# Side-chain changes in a nanobody directed at human proteasome subunit beta type-10

Human proteasome subunit beta type-10 is a catalytic subunit of the immunoproteasome. The site considered here is one face of a helix, together with the loop that follows it and a neighboring strand.

Target sequence: TTIAGLVFQDGVILGADTRATNDSVVADKSCEKIHFIAPKIYCCGAGVAADAEMTTRMVASKMELHALSTGREPRVATVTRILRQTLFRYQGHVGASLIVGGVDLTGPQLYGVHPHGSYSRLPFTALGSGQDAALAVLEDRFQPNMTLEAAQGLLVEAVTAGILGDLGSGGNVDACVITKTGAKLLRTLSSPTEPVKRSGRYHFVPGTTAVLTQTVKPLTLELVEETVQAMEVE

Starting nanobody (VHH) sequence: EVQLVESGGGLVQPGRSLTLSCAASGSSFSLNAYGWYRQAPGKQRELVAAILNGVTYYADSVKGRFTISRDNAKNSIYLQMNSLRPEDTALYYCARVDRYDYTKIYWGQGTQVTVSS

Computed backbone of the complex, before any changes:
Amino acid sequence: TTIAGLVFQDGVILGADTRATNDSVVADKSCEKIHFIAPKIYCCGAGVAADAEMTTRMVASKMELHALSTGREPRVATVTRILRQTLFRYQGHVGASLIVGGVDLTGPQLYGVHPHGSYSRLPFTALGSGQDAALAVLEDRFQPNMTLEAAQGLLVEAVTAGILGDLGSGGNVDACVITKTGAKLLRTLSSPTEPVKRSGRYHFVPGTTAVLTQTVKPLTLELVEETVQAMEVE
Amino acid sequence: EVQLVESGGGLVQPGRSLTLSCAASGSSFSLNAYGWYRQAPGKQRELVAAILNGVTYYADSVKGRFTISRDNAKNSIYLQMNSLRPEDTALYYCARVDRYDYTKIYWGQGTQVTVSS
């Protein structure tokens, strides 16, 4: 599993691979690892997928009930504390890692939660079996106040590095963009394991072909537009 | 569209019981939190009970007397009200928060419960 997140100018973006395995077989190549907690708070889980999903669903239920009683949206720090406490209560020694990302009244926030119970607020992070490859990309290219387009590109590259460099990671890149106006879950934002038509090398030489097709989809997917074998992608 | 329709209210003597029903329509019934609110004359609405995924909430004034439940097959939420008191007299509303904005609450039309000798 490769999960990652970073804070950008207008919010937080989360990313995850989609591989799940059972009994030495890939059980699902489009497993959902980005979980809803609240309208502007999402969580990525690394470790046992069923336990992460049950835990996040229970916490999301508590947040929705709390919202009924208070009429207010939850804070990211409160959700992070509850997720950590819930994991300890139900899982004992299960090595679960969480990335919690969201926007509340105090702005964009990103938290990493480790199996030993520590947590910290971070401008970016990556967790899971592919975290080293993803962190290398993030540490190399992260800048404060990145635009959404830059942050999305960086996130995709970071998760892709985990997918390609880690046997426990695979499938597609899913992303979730969270801003003060809402959240957008982007299933299959990138498919790095699908065949590319030409460029089979990691050293791509600029200008090798004038008809190079790019399949990188910008965050404008809500426009319902695919890159149609185009010569240029923004 | 979310639509909430309450029923089961009426006039009842103190110490008796009533069951309120809320029929919900729209998407994702089993995934959403539902609550019962009440509003006594001249007072603001208050949350009485709420339920989601086996997690329940009860106001202190009704703990041990009221029970909230749901039936996913019938898309219905129930409030069993036992040992009713005159101070339970109110207009009772079924409610749900908006999935995308927790500051928005969808309300039913209400059902009147009157507890009087």
């Amino acid at each position: 599993t490769t999960i990652a997140g970073l804070v950008f100018q207008d919010g937080v973006i989360l990313g995850a691979d989609t591989r799940a395995t059972n009994d030495s077989v890939v059980a699902d190549k489009s497993c959902e690892k980005i979980h809803f907690i609240a309208p502007k708070i999402y969580c990525c889980g690394a470790g046992v997928a069923a336990d992460a999903e049950m835990t996040t669903r229970m916490v999301a239920s508590k947040m929705e009930l709390h919202a009924l009683s208070t009429g207010r949206e939850p804070r990211v720090a409160t959700v992070t504390r509850i997720l950590r406490q819930t994991l300890f209560r139900y899982q004992g020694h299960v090595g679960a890692s969480l990335i919690v990302g969201g926007v509340d009244l105090t702005g964009p926030q990103l938290y990493g939660v480790h199996p030993h119970g520590s947590y910290s607020r971070l401008p970016f992070t990556a967790l899971g079996s592919g975290q080293d490859a993803a962190l290398a990309v993030l540490e190399d290219r992260f800048q404060p106040n990145m635009t959404l387009e830059a942050a999305q590109g960086l996130l995709v590259e970071a998760v892709t590095a985990g997918i390609l460099g880690d046997l426990g990671s695979g499938g597609n890149v899913d992303a979730c963009v969270i801003t003060k106006t809402g959240a957008k879950l982007l299933r299959t934002l990138s498919s790095p394991t699908e065949p590319v038509k030409r460029s089979g090398r990691y050293h791509f030489v600029p200008g090798t072909t004038a008809v190079l097709t790019q399949t990188v989809k910008p965050l404008t997917l809500e426009l319902v537009e695919e890159t149609v074998q185009a010569m240029e992608v923004e | 569209e979310v639509q909430l329709v309450e029923s089961g209210g009426g006039l009842v003597q103190p110490g008796r019981s009533l069951t309120l029903s809320c029929a919900a329509s729209g998407s994702s019934f089993s995934l959403n939190a539902y609550g019962w609110y009440r509003q006594a004359p001249g007072k603001q609405r208050e949350l009485v009970a709420a339920i989601l995924n086996g997690v329940t909430y009860y106001a202190d004034s009704v703990k041990g007397r009221f029970t909230i439940s749901r039936d996913n097959a019938k898309n219905s939420i129930y409030l069993q009200m036992n040992s009713l008191r005159p101070e339970d007299t109110a207009l009772y509303y079924c409610a749900r928060v908006d999935r995308y904005d927790y500051t928005k609450i969808y309300w039913g039309q209400g059902t009147q419960v009157t507890v009087s000798s």

Residues are numbered sequentially along each chain, not by an antibody scheme. The target helix contributes Ser61, Met63, Glu64, Leu65, Ala67, Leu68 and Ser69, and the loop runs from Gly71 to Pro74. Strand residues Phe36 and Ala38 lie nearby, followed by Pro39. All structures and outcomes described here are computed predictions, plausible but not verified by measurement.

In the starting binder, Ala33 of CDR1, Leu52 and Val55 of CDR2, and Val97 of CDR3 rest against the helix, as do framework residues Tyr37 and Leu47. Tyr102 of CDR3 reaches between the target's helix, strand and loop.

## Step 1: p.Thr103Arg

The change p.Thr103Arg, in CDR3, leaves predicted affinity about the same. Threonine only grazes target Gly71 and Glu73, and arginine finds no lasting partner despite the nearby negative charge. Elsewhere, binder Asn53 gains contact with target Arg57, and binder Val55 with Ser61 and Lys62. However, binder Ala33 loses its backbone hydrogen bond to target Glu64, and binder Tyr37 loses its hydrogen bond and packing with Leu68. These shifts may cancel, and the starting design remains the running best.

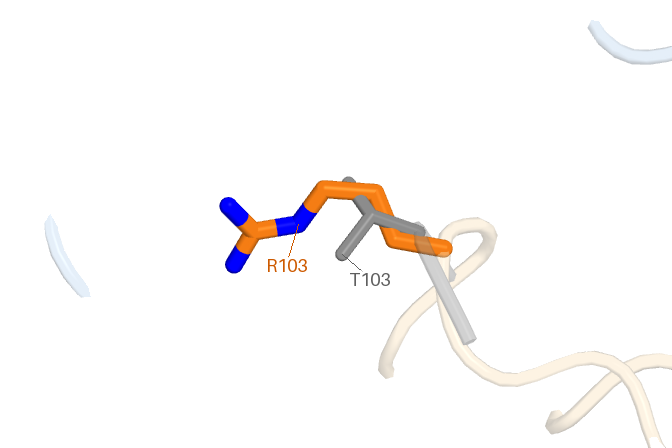
The p.Thr103Arg site, with the old binder laid onto the new pose, the old side chain gray and the new one orange; target residues, blue in close-ups, are too distant to appear here. In every panel, a dashed line is a polar contact in that particular model; the text follows the consensus of the predictions, so the two can differ.

## Step 2: p.Ala50Val

With p.Ala50Val in CDR2, the design comes out far behind in the prediction. Alanine lightly touches target Leu65 and Leu68, whereas the valine variant cannot be placed reliably on the target. Although valine suits leucine chemically, its two extra methyl groups probably lack room here.

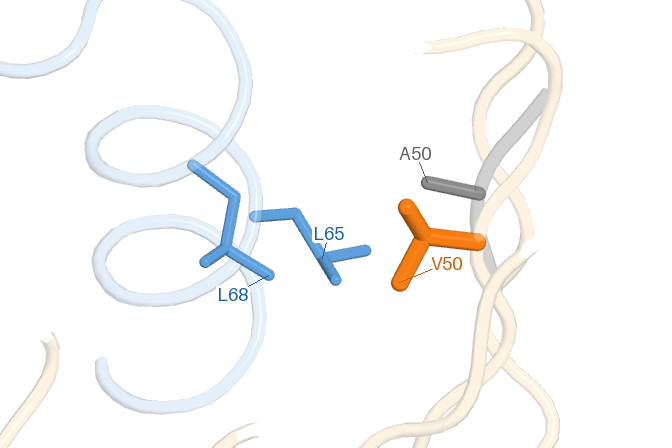
The p.Ala50Val change beside target Leu65 and Leu68.

## Step 3: p.Asn53Asp

The CDR2 change p.Asn53Asp is predicted to destabilize the complex. Asparagine forms a hydrogen bond with target Ser61, and with aspartate the binding arrangement becomes uncertain. Aspartate has a similar shape, but its side chain cannot donate a hydrogen bond and brings negative charge toward a helix bearing Glu64. Either difference could explain the loss.

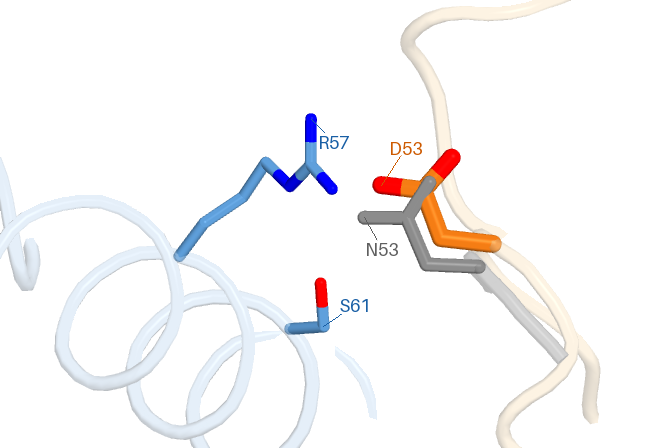
The p.Asn53Asp change with target Arg57 and Ser61.

## Step 4: p.Leu52Val + p.Thr103Ser

Predicted affinity is higher with p.Leu52Val + p.Thr103Ser, and this design becomes the running best. In CDR2, Leu52 lies against target Ser61, Glu64 and Leu65, while the shorter valine keeps only Ser61 in this model. In CDR3, serine skims target Gly71 and Glu73 just as threonine does. The contacts do not explain the gain, and neither change can be credited alone.

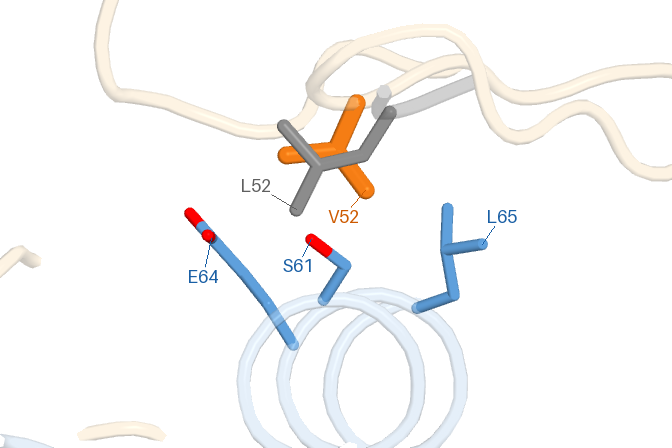
The p.Leu52Val change against target Ser61, Glu64 and Leu65.

## Step 5: p.Ile51Tyr + p.Asp101Asn

Combining p.Ile51Tyr + p.Asp101Asn gives much lower predicted affinity. Beforehand, Ile51 of CDR2 has marginal contact with target Leu65, and Asp101 of CDR3 sits near the like charge of target Glu73. Afterward, no dependable arrangement emerges. Neutralizing the aspartate should ease repulsion, but a bulky tyrosine may distort CDR2, or the aspartate may help shape CDR3. The two effects cannot be separated.

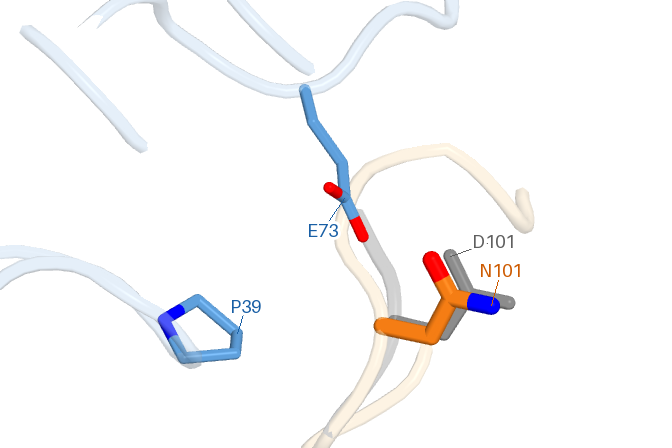
The p.Asp101Asn change near target Pro39 and Glu73.

## Step 6: p.Tyr100Leu

The CDR3 variant p.Tyr100Leu comes out level with the running best in the prediction. Tyrosine brushes target Pro39, whereas leucine meets Leu221 and Glu222 in the target's C-terminal stretch. Binder Ser30 also gains hydrogen bonds and packing with target Glu232. These contacts outside the main site may involve a flexible tail and so add little. The change is not kept.

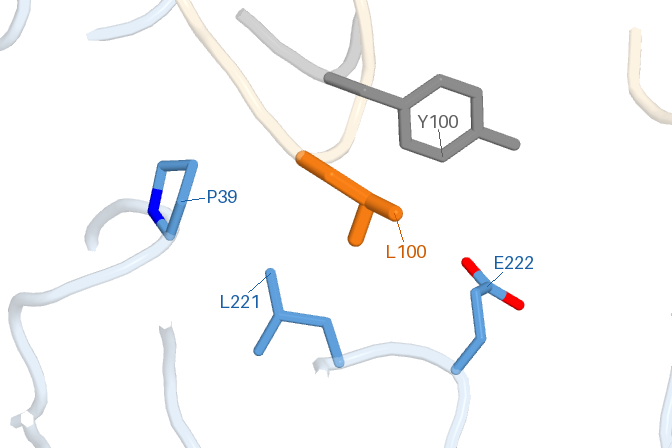
The p.Tyr100Leu change with target Pro39, Leu221 and Glu222.

## Step 7: p.Tyr100Asp + p.Ile105Leu

The CDR3 pair p.Tyr100Asp + p.Ile105Leu comes out slightly ahead in the prediction, and both changes are carried forward. Aspartate, like tyrosine, scarcely reaches target Pro39. Leu105 retains isoleucine's glancing contacts with target Leu68 and Gly71 and adds one with Ala67. A marginally better fit at the end of the helix is possible, although neither change is tested alone.

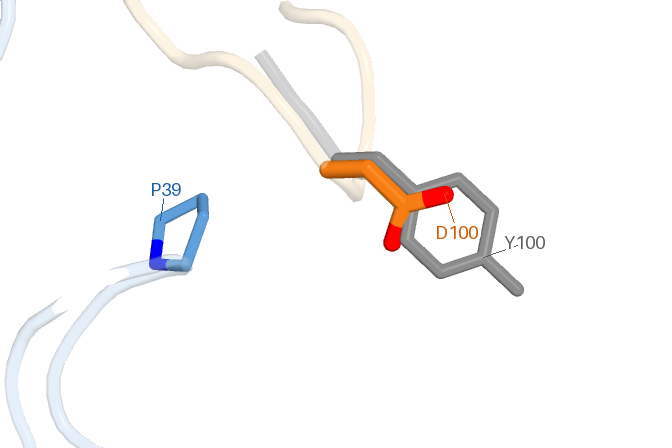
The p.Tyr100Asp change beside target Pro39.

## Step 8: p.Ala33Tyr

In CDR1, p.Ala33Tyr is predicted to destabilize the complex severely. In the running best, alanine nestles against target Glu64 and Leu68, and its backbone forms a hydrogen bond with Glu64. With tyrosine, the binder has no well-defined placement. A backbone this close to the helix probably leaves no space for an aromatic ring.

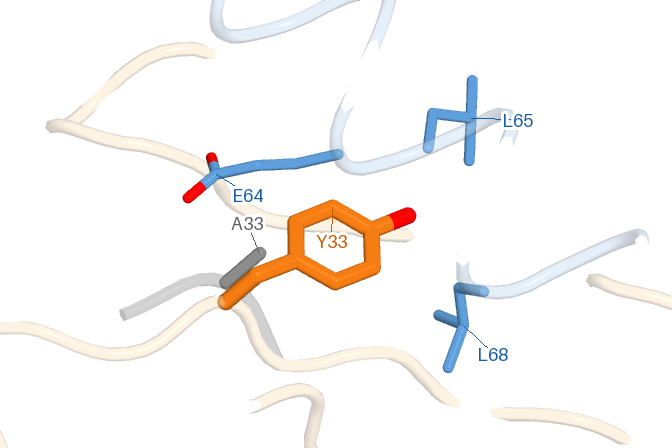
The p.Ala33Tyr change with target Glu64, Leu65 and Leu68, the old binder superposed on the new pose.

## Step 9: p.Ala33Lys + p.Ser103His

The design carrying p.Ala33Lys + p.Ser103His falls far behind in the prediction. Its placement is too uncertain to show what replaces alanine's contacts with the helix or serine's faint ones with target Gly71, Arg72 and Glu73. Lysine could in principle pair with target Glu64, but step 8 suggests that binder position 33 is cramped. Histidine may also contribute to the loss.

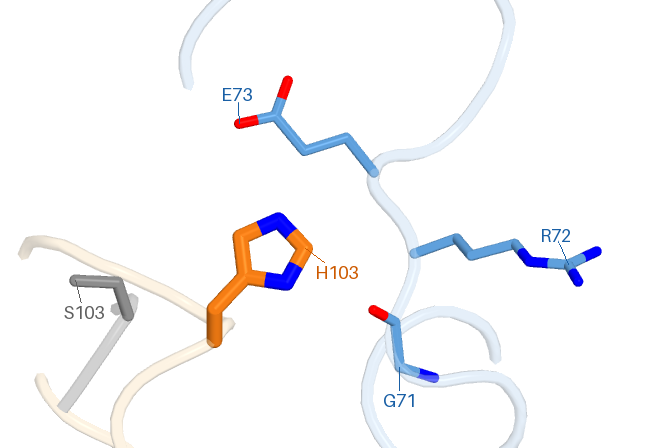
The p.Ser103His change with target Gly71, Arg72 and Glu73, the old binder superposed on the new pose.

## Step 10: p.Asp100Lys + p.Tyr102Gln

Predicted affinity is far lower after p.Asp100Lys + p.Tyr102Gln in CDR3. Asp100 hardly touches target Pro39, but Tyr102 engages target Ala38, Pro39, Glu64, Ala67, Glu73 and Pro74. The variant yields no trustworthy model of the complex. Because position 100 tolerates other side chains, losing the broad aromatic surface of Tyr102 is the likelier cause, though an effect of lysine's positive charge is not excluded.

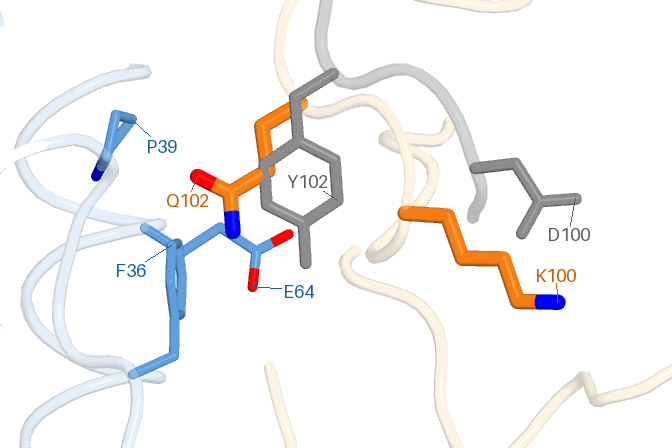
The changes p.Asp100Lys + p.Tyr102Gln with target Phe36, Pro39 and Glu64, the old binder laid onto the new pose.

## Step 11: p.Asp100Trp

The change p.Asp100Trp makes no appreciable difference to predicted affinity. Where aspartate grazes target Pro39, tryptophan leans on target Phe36, as does binder Arg99. Binder Ala33 and Leu105 gain packing with target Leu65 and Leu68, respectively. In exchange, binder Val97 loses contact with Ala67 and Leu68, and binder Tyr102 with Pro74. Gains and losses appear to balance, and the running best keeps aspartate.

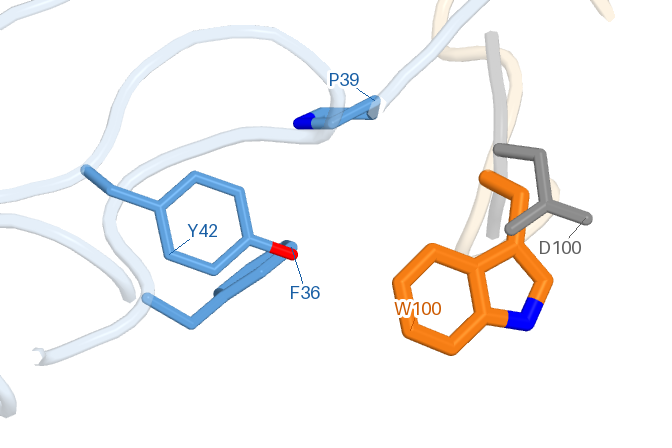
The p.Asp100Trp change with target Phe36, Pro39 and Tyr42.

## Step 12: p.Val97Leu

In CDR3, p.Val97Leu is predicted to stabilize the complex greatly, giving a new running best. Valine contacts target Ala67 and Leu68; leucine keeps both and also reaches Glu64. Its extra carbon probably fills space along the helix, where the methylene groups of glutamate offer nonpolar surface. The gain comes even though binder Ala33 loses its backbone hydrogen bond to Glu64.

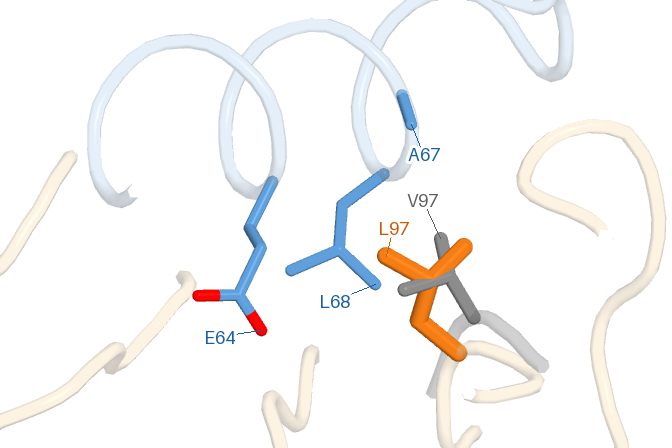
The p.Val97Leu change against target Glu64, Ala67 and Leu68.

## Step 13: p.Leu97Trp

With p.Leu97Trp, predicted affinity is much lower. Leucine's fit against target Glu64, Ala67 and Leu68 gives way to an unresolved binding arrangement. Tryptophan is also hydrophobic, but its rigid double ring probably overfills a space that valine underfills. Leucine is retained.

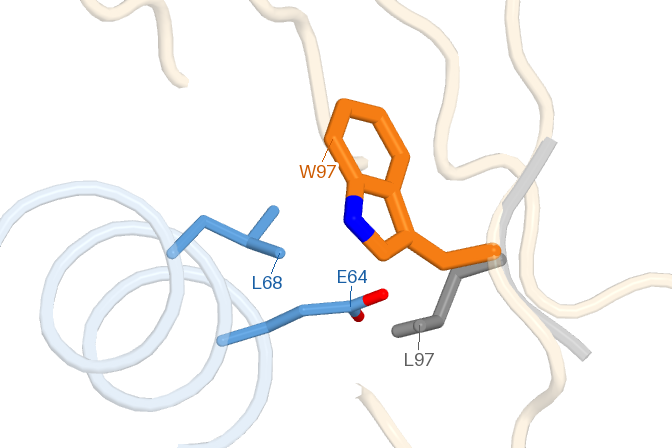
The p.Leu97Trp change with target Glu64 and Leu68, the old binder superposed on the new pose.

## Step 14: p.Leu97Val + p.Ser103Arg

The pair p.Leu97Val + p.Ser103Arg comes out behind in the prediction. Valine keeps target Ala67 and Leu68 but gives up Glu64. Unlike serine, which skims the target loop, arginine lies against Arg72 and Glu73, although it also approaches the like charge of target Lys40. Binder Ala33 regains its backbone hydrogen bond to Glu64, and binder Tyr102 forms one with Glu73 while losing contact with Met63. Given step 12, the shorter side chain at position 97 probably drives the loss, which the added hydrogen bonds do not make up for.

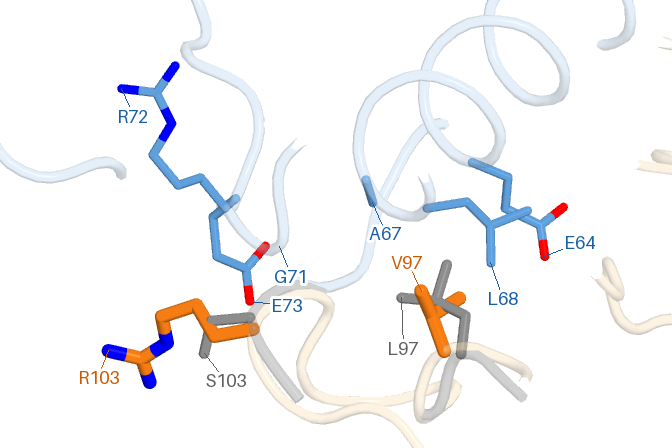
The changes p.Leu97Val + p.Ser103Arg with target Glu64, Ala67, Leu68 and the loop from Gly71 to Glu73.

## Final design: p.Leu52Val + p.Val97Leu + p.Tyr100Asp + p.Thr103Ser + p.Ile105Leu

The best design overall is that of step 12, which also carries the changes from steps 4 and 7. It comes out far ahead of the starting nanobody in the prediction, and its interface is modelled with confidence.

Final sequence: EVQLVESGGGLVQPGRSLTLSCAASGSSFSLNAYGWYRQAPGKQRELVAAIVNGVTYYADSVKGRFTISRDNAKNSIYLQMNSLRPEDTALYYCARLDRDDYSKLYWGQGTQVTVSS

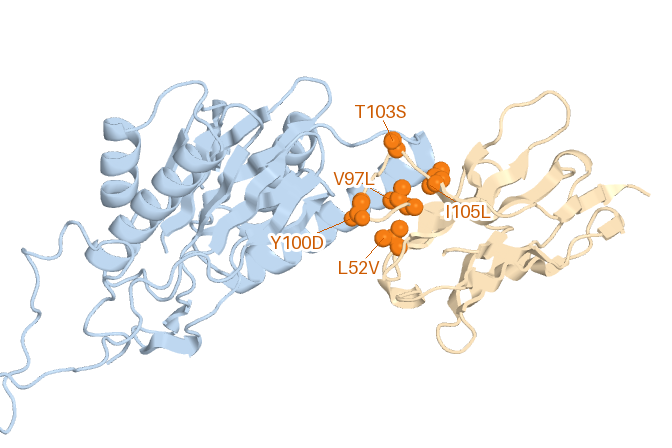
The whole final complex, with the target pale blue, the binder pale orange and the side chains that differ from the start as orange spheres.

## What the target asks of a binder

The predictions favor close, largely nonpolar packing along the target helix from Ser61 to Ser69. The clearest preference is at binder position 97, where leucine does much better than either valine or tryptophan. Tyr102 bridges helix, strand and loop, and its aromatic ring appears worth keeping. Binder Leu47, Val52 and Tyr57 extend the packing, and Tyr37 forms a hydrogen bond with the backbone of target Leu68.

The predictions also favor small side chains at binder positions 33 and 50, both alanine here, and asparagine over aspartate at 53. Positions 100 and 103 are more permissive, and extra contacts there bring no clear predicted benefit. Binder Asp101 remains near target Glu73, so the value of neutralizing it alone is unresolved. The main things to avoid are added bulk at positions 33 and 50, an oversized ring at 97, and giving up snug packing on the helix for peripheral contacts.